Mutating a nanobody against a Rhodobacterales globin

The target is a globin domain-containing protein from Rhodobacterales, and the sequence shown may be a single domain of it. The binding site is almost entirely helical, with hydrophobic patches lying among charged side chains. All structures and binding effects here are predicted by computation, and none has been measured.

Target sequence: MTDPIATIRRTWALAAAAPEDTARVFYSTLFRVNPESQALFRNDLDAQGDKLMETLGFIVDNLENEEALMVAARDLAIRHVAYGVKAEDYDSVGFALIATLETLLGSEFDAEARATWIEVYGTLSKAMIEAAYPA

Starting nanobody: QVQLVESGGGLVQAGGSLRLSCAASGRTDNLNSMGWFRQAPGKEREFVAVVYLIFSLTDYAHSVKGRFTISRDNAKNTVYLQMNSLKPEDTAVYYCAVRDFTRTFTFKTYWGQGTQVTVSS

Structure prediction before any mutation:
Amino acid sequence: MTDPIATIRRTWALAAAAPEDTARVFYSTLFRVNPESQALFRNDLDAQGDKLMETLGFIVDNLENEEALMVAARDLAIRHVAYGVKAEDYDSVGFALIATLETLLGSEFDAEARATWIEVYGTLSKAMIEAAYPA
Amino acid sequence: QVQLVESGGGLVQAGGSLRLSCAASGRTDNLNSMGWFRQAPGKEREFVAVVYLIFSLTDYAHSVKGRFTISRDNAKNTVYLQMNSLKPEDTAVYYCAVRDFTRTFTFKTYWGQGTQVTVSS
């Protein structure tokens, strides 16, 4: 098994080399798979693209620092409740993220990278959902 | 820590079907994926199918896509592999696998003891 953090960082570096394209493909994909989500983003499109890339970069840079990462992820999730983000929207975001990496990276996004990104996102989204929508 | 029990293997003629089951027990609250691998005599263990428990996404090896379907029981940590249109090349020991993804972003993979599937011509 290859190092998961190294895999994430290698593939993220390729996507982050084209940050405007990455954000554009992400939102295009997200709105195609979840058209209702457009209402959450139309007022702040340019700023949201920059924020997306910044947030993903922070996550990738801090994968070894679980405490800082989980605090930041939970704070982000709680703030998004006020914007109207629902727990089920996290699946659409995950699908869009994975599809974006596949589109931009082609063969550089191999089966191991795909599995790793899915599982890392799953862990983070579970923590975010639990923080924002406690039972 | 996680125990896996496979069932459903056996002998079947080419073109037939089998359904494998794998029940996970023990510490199952942090599982991220459940899946199937197989190993034919003299070959390396190969990926067959996976379901990601957090997203409900599935992936398949090219050689089984369209013939095999992985699914899970919504209420349990049980995964199934429906194998249709079986071929002699599908003969192998099938291993259930689960991946436990810790909050430190490391993986631990747990394996079952395997169940034999034999497809005769």
């Amino acid at each position: 098994m290859t190092d998961p953090i190294a895999t994430i960082r290698r593939t993220w570096a390729l996507a982050a080399a084209a940050p405007e394209d990455t954000a554009r493909v992400f939102y295009s994909t997200l709105f195609r798979v979840n058209p209702e989500s457009q209402a959450l983003f139309r007022n702040d499109l340019d700023a949201q693209g920059d924020k997306l890339m910044e947030t993903l970069g922070f996550i990738v840079d801090n994968l070894e620092n679980e405490e800082a990462l989980m605090v930041a992820a939970r704070d982000l999730a709680i703030r998004h409740v006020a914007y109207g983000v629902k727990a089920e929207d996290y699946d659409s975001v995950g699908f869009a993220l994975i599809a974006t990496l596949e589109t931009l990276l082609g063969s550089e996004f191999d089966a191991e990278a795909r599995a790793t990104w899915i599982e890392v996102y799953g862990t983070l989204s579970k923590a975010m959902i639990e923080a924002a929508y406690p039972a | 820590q996680v125990q896996l029990v496979e069932s459903g293997g056996g002998l079947v003629q080419a073109g037939g079907s089998l359904r494998l089951s794998c029940a996970a027990s023990g510490r199952t609250d942090n599982l991220n994926s459940m899946g199937w691998f197989r190993q034919a005599p003299g070959k390396e263990r190969e990926f067959v199918a996976v379901v990601y428990l957090i997203f409900s996404l599935t992936d398949y090896a090219h050689s089984v896509k369209g013939r095999f379907t992985i699914s899970r029981d919504n209420a349990k940590n049980t995964v199934y592999l429906q194998m249709n249109s079986l071929k002699p090349e599908d003969t192998a020991v099938y291993y259930c696998a689960v991946r436990d993804f810790t909050r430190t972003f490391t993986f631990k993979t747990y394996w079952g003891q395997g169940t034999q599937v034999t497809v005769s011509s």

Residues are numbered sequentially along each chain, without an antibody numbering scheme. Every mutation is in the nanobody, and each design is compared with the template, meaning the best design so far.

At the start, all three binding loops reach the target. In CDR1, S33 hydrogen-bonds to target E119, and the backbone of D29 to target K126. In CDR2, Y52, I54 and F55 lie along the helix bearing target I118, while D59 forms a salt bridge with target R114. In CDR3, R99 pairs with target E119, and F101, F105 and F107 cover largely nonpolar surface.

The first design combines I54A and F55L in CDR2, and it is predicted to bind much more tightly. I54 rests on target G122, whereas alanine only grazes G122 and I118. F55 lies against target I118 and Y121, while leucine keeps Y121 and reaches D91 and G94. Glycines leave a helix backbone exposed, so smaller side chains may let the loop settle closer, though neither mutation can be credited alone. This design becomes the template.

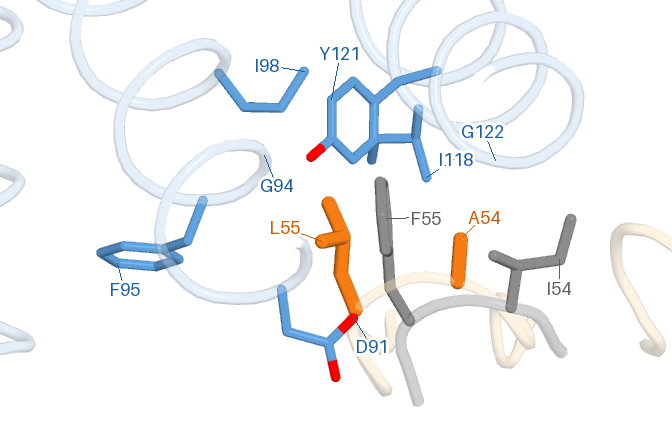
I54A and F55L near target D91, G94, I118, Y121 and G122, with old side chains in gray, new ones in orange and target residues in blue. Dashes in these pictures mark polar contacts in a single prediction; the text counts only contacts that most of the models share.

With D59M, also in CDR2, predicted affinity falls steeply. Aspartate pairs with the positive charge of target R114, which the long, neutral methionine cannot do. The mutant has no reliable modelled placement on the target, so that explanation is an inference from the old contact alone. The template keeps D59.

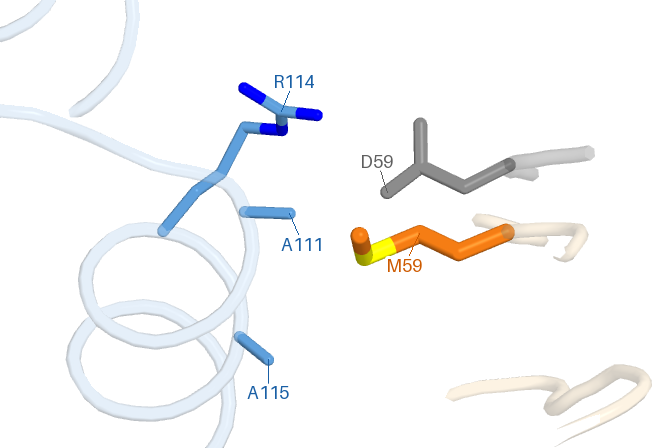
D59M beside target A111, R114 and A115.

F101M in CDR3 is predicted to improve binding. Methionine touches the same target residues as the template's phenylalanine: P4, E119 and V120. Elsewhere, binder N30 gains a hydrogen bond to target K126, while binder R103 and F105 stop packing against target E66 and I5, respectively. A flexible side chain may let the loops sit a little differently, but the local contacts do not explain the gain. M101 joins the template.

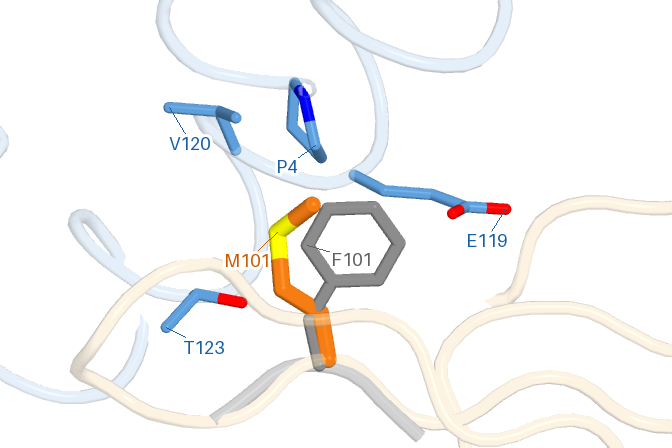
F101M with target P4, E119, V120 and T123.

The next design carries F105L and T109D in CDR3, and computed binding goes down. F105 spans target L63, L69, V120 and T123; leucine picks up I5 but gives up L69 and T123. Position 109 has no lasting target contact in either form. Poorer coverage of the hydrophobic patch is a plausible cause, although the added charge may also matter. Neither mutation is kept.

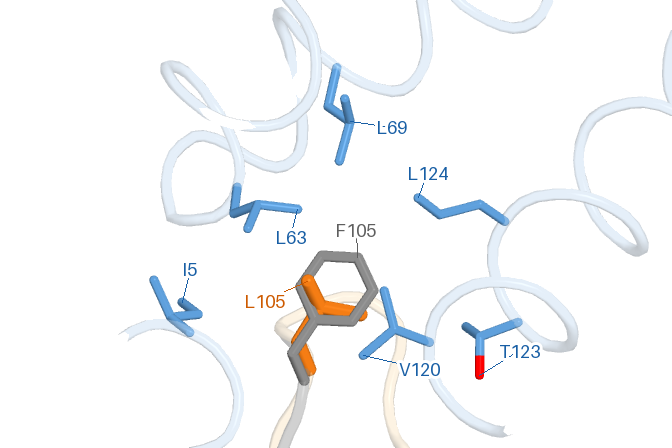
F105L among target I5, L63, L69, V120, T123 and L124.

Pairing A54I with F105L brings a large predicted loss. Isoleucine again sits on target G122, and L105 now reaches only target L63. New packing of binder R103 against target E66, and of binder F107 against target T116, does not compensate. Since this design fares worse than the previous one containing F105L, bulk at position 54 probably adds to the cost. The template is unchanged.

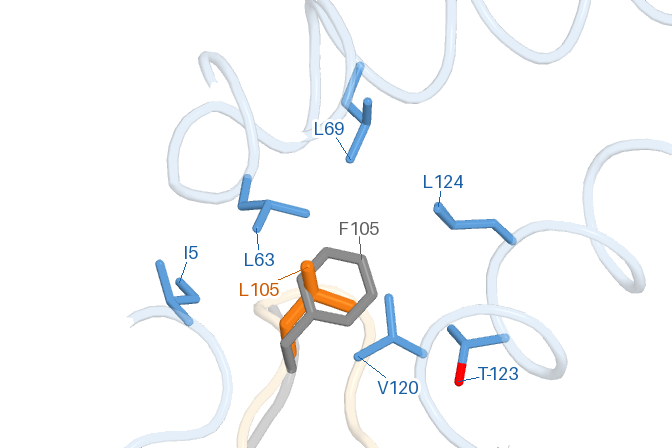
F105L in the design that also carries A54I, with target I5, L63, L69, V120 and T123.

Y52N and L55F together are predicted to impair binding severely. In the template, Y52 lies across target A115, I118 and E119, and L55 fits against target D91, G94, I118 and Y121. The mutant cannot be placed with confidence, so its contacts are unknown. A small polar asparagine probably covers less of the helix, and phenylalanine may crowd the loop, but the two effects cannot be separated. Both mutations are dropped.

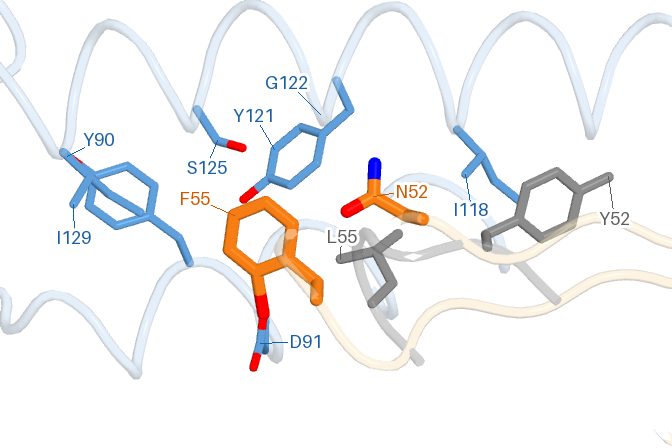
Y52N and L55F near target Y90, D91, I118, Y121 and G122.

A design with N32L in CDR1 and F105G in CDR3 is predicted to bind more weakly. Leucine still touches target E119 but cannot make asparagine's hydrogen bond to target T123. Glycine, having no side chain, merely brushes target I5 and L63, and binder M101 also loses its packing against target P4, E119 and V120. Both the polar and the hydrophobic losses may contribute, and the template stands.

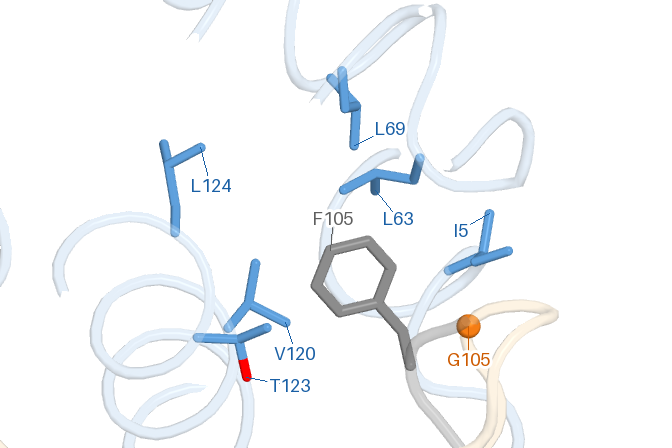
F105G with target I5, L63, L69, V120, T123 and L124.

Predicted affinity falls with R99Y in CDR3. Arginine forms a salt bridge with target E119, whereas tyrosine finds no stable partner. CDR1 contacts change too: N32 trades packing against target E119 for a hydrogen bond to it, and D29 and N30 lose their hydrogen bonds to target K126. The charge pair may therefore help hold the neighboring loop in position. R99 stays.

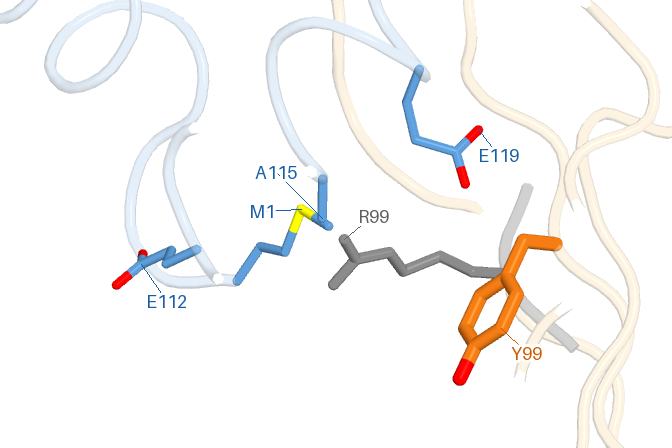
R99Y near target M1, E112, A115 and E119.

When N32L is combined with L57E in CDR2, computed binding drops sharply. Position 32 again loses its hydrogen bond to target T123. L57 covers the hydrophobic target residues F95 and I118; glutamate leaves them to pair with target R114, and binder D59 loses its own hold on that arginine. The new salt bridge thus appears only to replace an existing one, at the price of nonpolar packing. Neither mutation is carried forward.

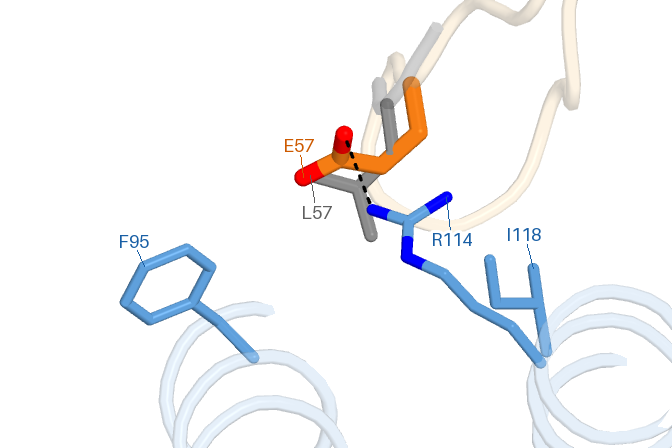
L57E with target F95, R114 and I118.

D59S gives a predicted loss. Aspartate both packs against target R114 and pairs with its charge, while serine offers only a hydrogen bond. Binder R103 and F105 regain their packing against target E66 and I5, but a neutral hydroxyl seems an incomplete substitute for a carboxylate. The template remains as it is.

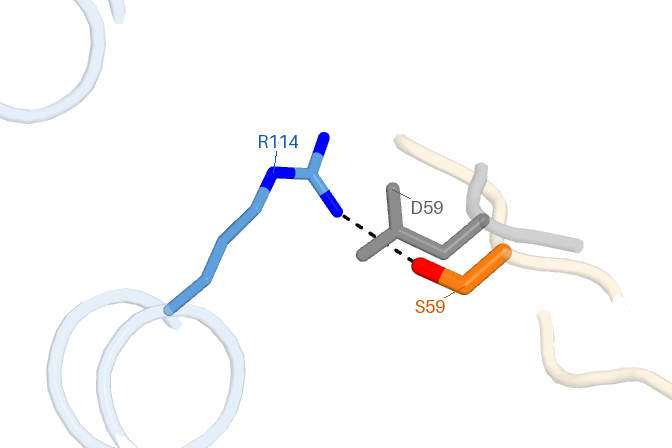
D59S beside target R114.

With D59A, the nanobody is again predicted to bind more weakly. Alanine scarcely reaches target R114, although the backbone of binder T58 now hydrogen-bonds to it. Methionine, serine and alanine all remove the negative charge and all fare worse, which points to the salt bridge as valuable. The small residues cost less, perhaps because they are easier to accommodate. D59 is retained.

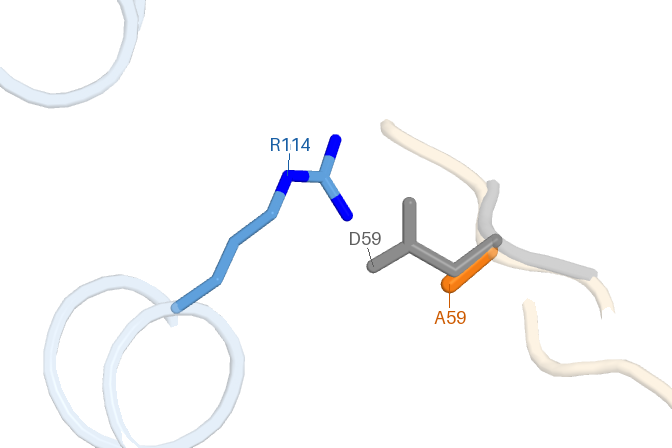
D59A beside target R114.

D29P in CDR1 leaves predicted binding about the same. The backbone hydrogen bond from D29 to target K126 disappears, and proline makes no persistent contact in its place. That bond seems to contribute little, possibly because binder N30 also engages K126. With no clear gain, the template keeps D29.

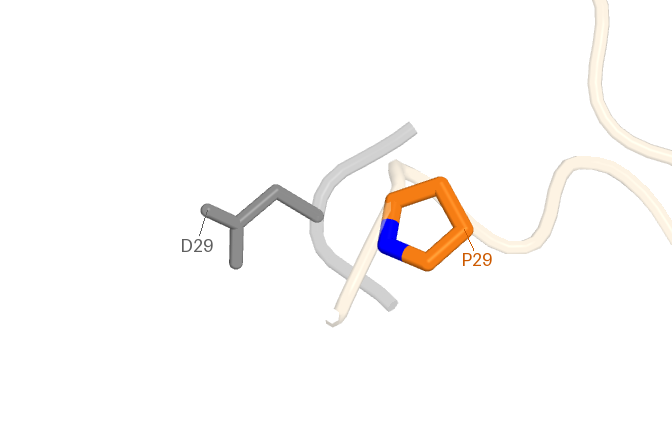
D29P, with the old binder overlaid on the new pose and no target residue near enough to draw.

Y52I with A54L is predicted to weaken binding greatly. The template's Y52 covers target A115, I118 and E119, while its A54 sits lightly by target I118 and G122. No dependable pose emerges for the mutant. A branched side chain may be a poor replacement for the flat ring, and leucine may be too large at position 54, but both remain inferences. The design is set aside.

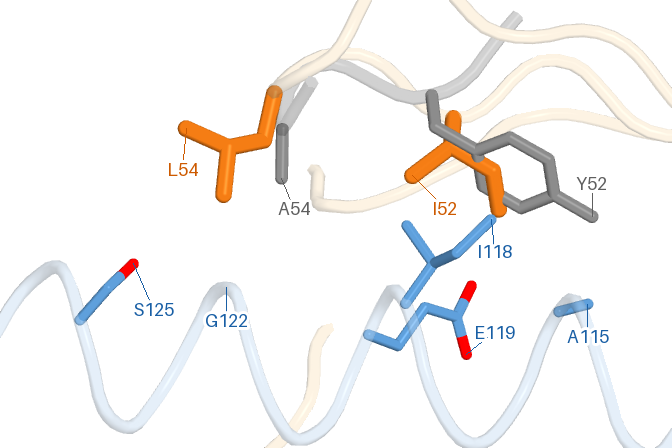
Y52I and A54L near target A115, I118, E119, G122 and S125.

D100S and T104G, both in CDR3, bring a predicted gain. Position 100 has no stable target contact before or after. T104 only skims target I5 and E66, whereas glycine makes a backbone hydrogen bond to E66. Binder F105 gains packing against target E66 and binder F107 against target T116, while binder R103 no longer sits near the like charge of target R74. Binder M101 gives up target P4 and E119. Glycine's flexibility may let the loop adopt a better shape, though removing the charge at position 100 could also help. Both mutations enter the template.

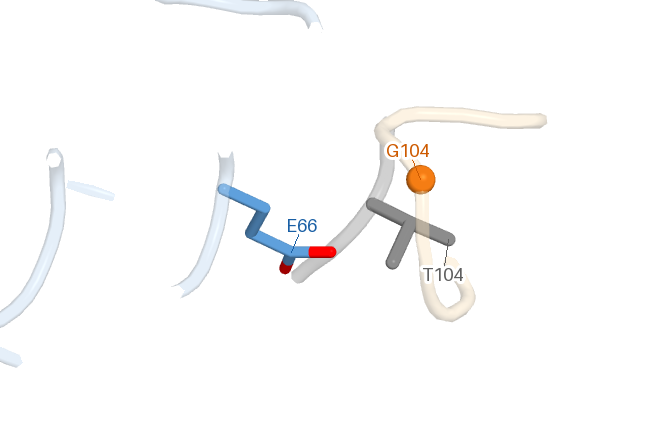
T104G beside target E66.

With N32D and Y52L, computed binding goes down a long way. Aspartate still touches target E119 but loses asparagine's hydrogen bonds to target T123 and the E119 backbone, and it puts a negative charge beside that glutamate. Leucine reaches the same target residues as tyrosine, yet binder L55 loses target Y121 and binder D59 stops packing against target R114. Charge repulsion and a shifted CDR2 are both plausible causes. Neither mutation is adopted.

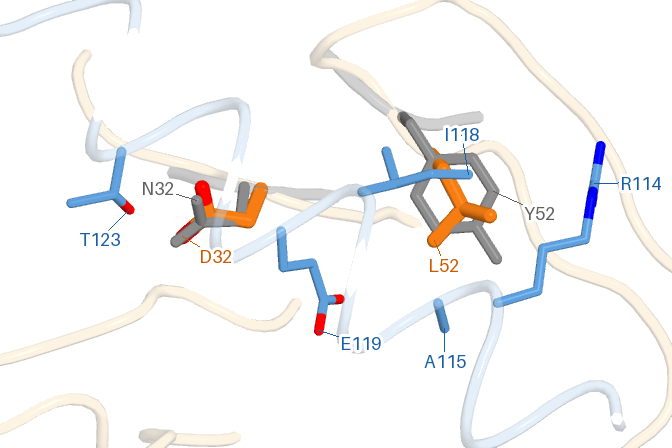
N32D and Y52L with target R114, A115, I118, E119 and T123.

The best design overall carries I54A, F55L, D100S, F101M and T104G. It is predicted to bind much more tightly than the starting nanobody, and its interface is modelled with confidence.

Final nanobody: QVQLVESGGGLVQAGGSLRLSCAASGRTDNLNSMGWFRQAPGKEREFVAVVYLALSLTDYAHSVKGRFTISRDNAKNTVYLQMNSLKPEDTAVYYCAVRSMTRGFTFKTYWGQGTQVTVSS

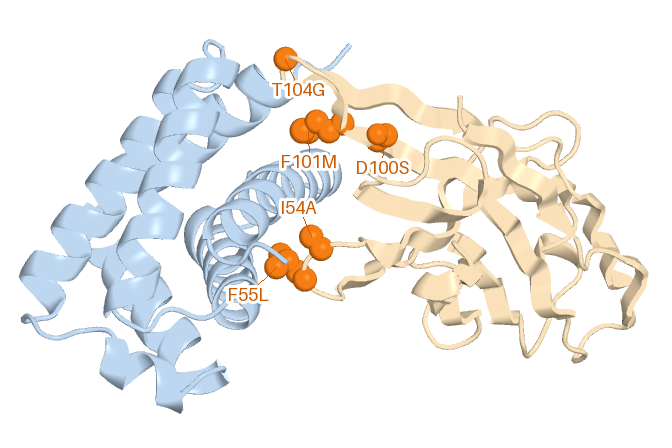
The final complex, with the target in pale blue, the binder in pale orange and side chains that differ from the start as orange spheres.

Against this target, the predictions favor a binder that pairs the exposed charges and covers the nonpolar surface around them. Binder D59 supplies a negative charge for target R114, and binder R99 a positive one for target E119. Nearby, the binder's neutral N32 and S33 hydrogen-bond around target E119 and T123. Removing either salt bridge is disfavored, as are designs with a competing acid at position 57, or with leucine or aspartate at position 32.

For packing, the predictions favor a CDR2 with tyrosine at 52, a small residue at 54 and leucines at 55 and 57. In CDR3 they favor methionine at 101, serine at 100 together with glycine at 104, and phenylalanine at 105 over target L63, L69 and V120. Designs that add bulk at 54 or 55, or remove the ring at 52 or 105, lose predicted affinity, although that evidence comes entirely from paired mutations. Binder position 29 appears more forgiving, accepting proline with little predicted change.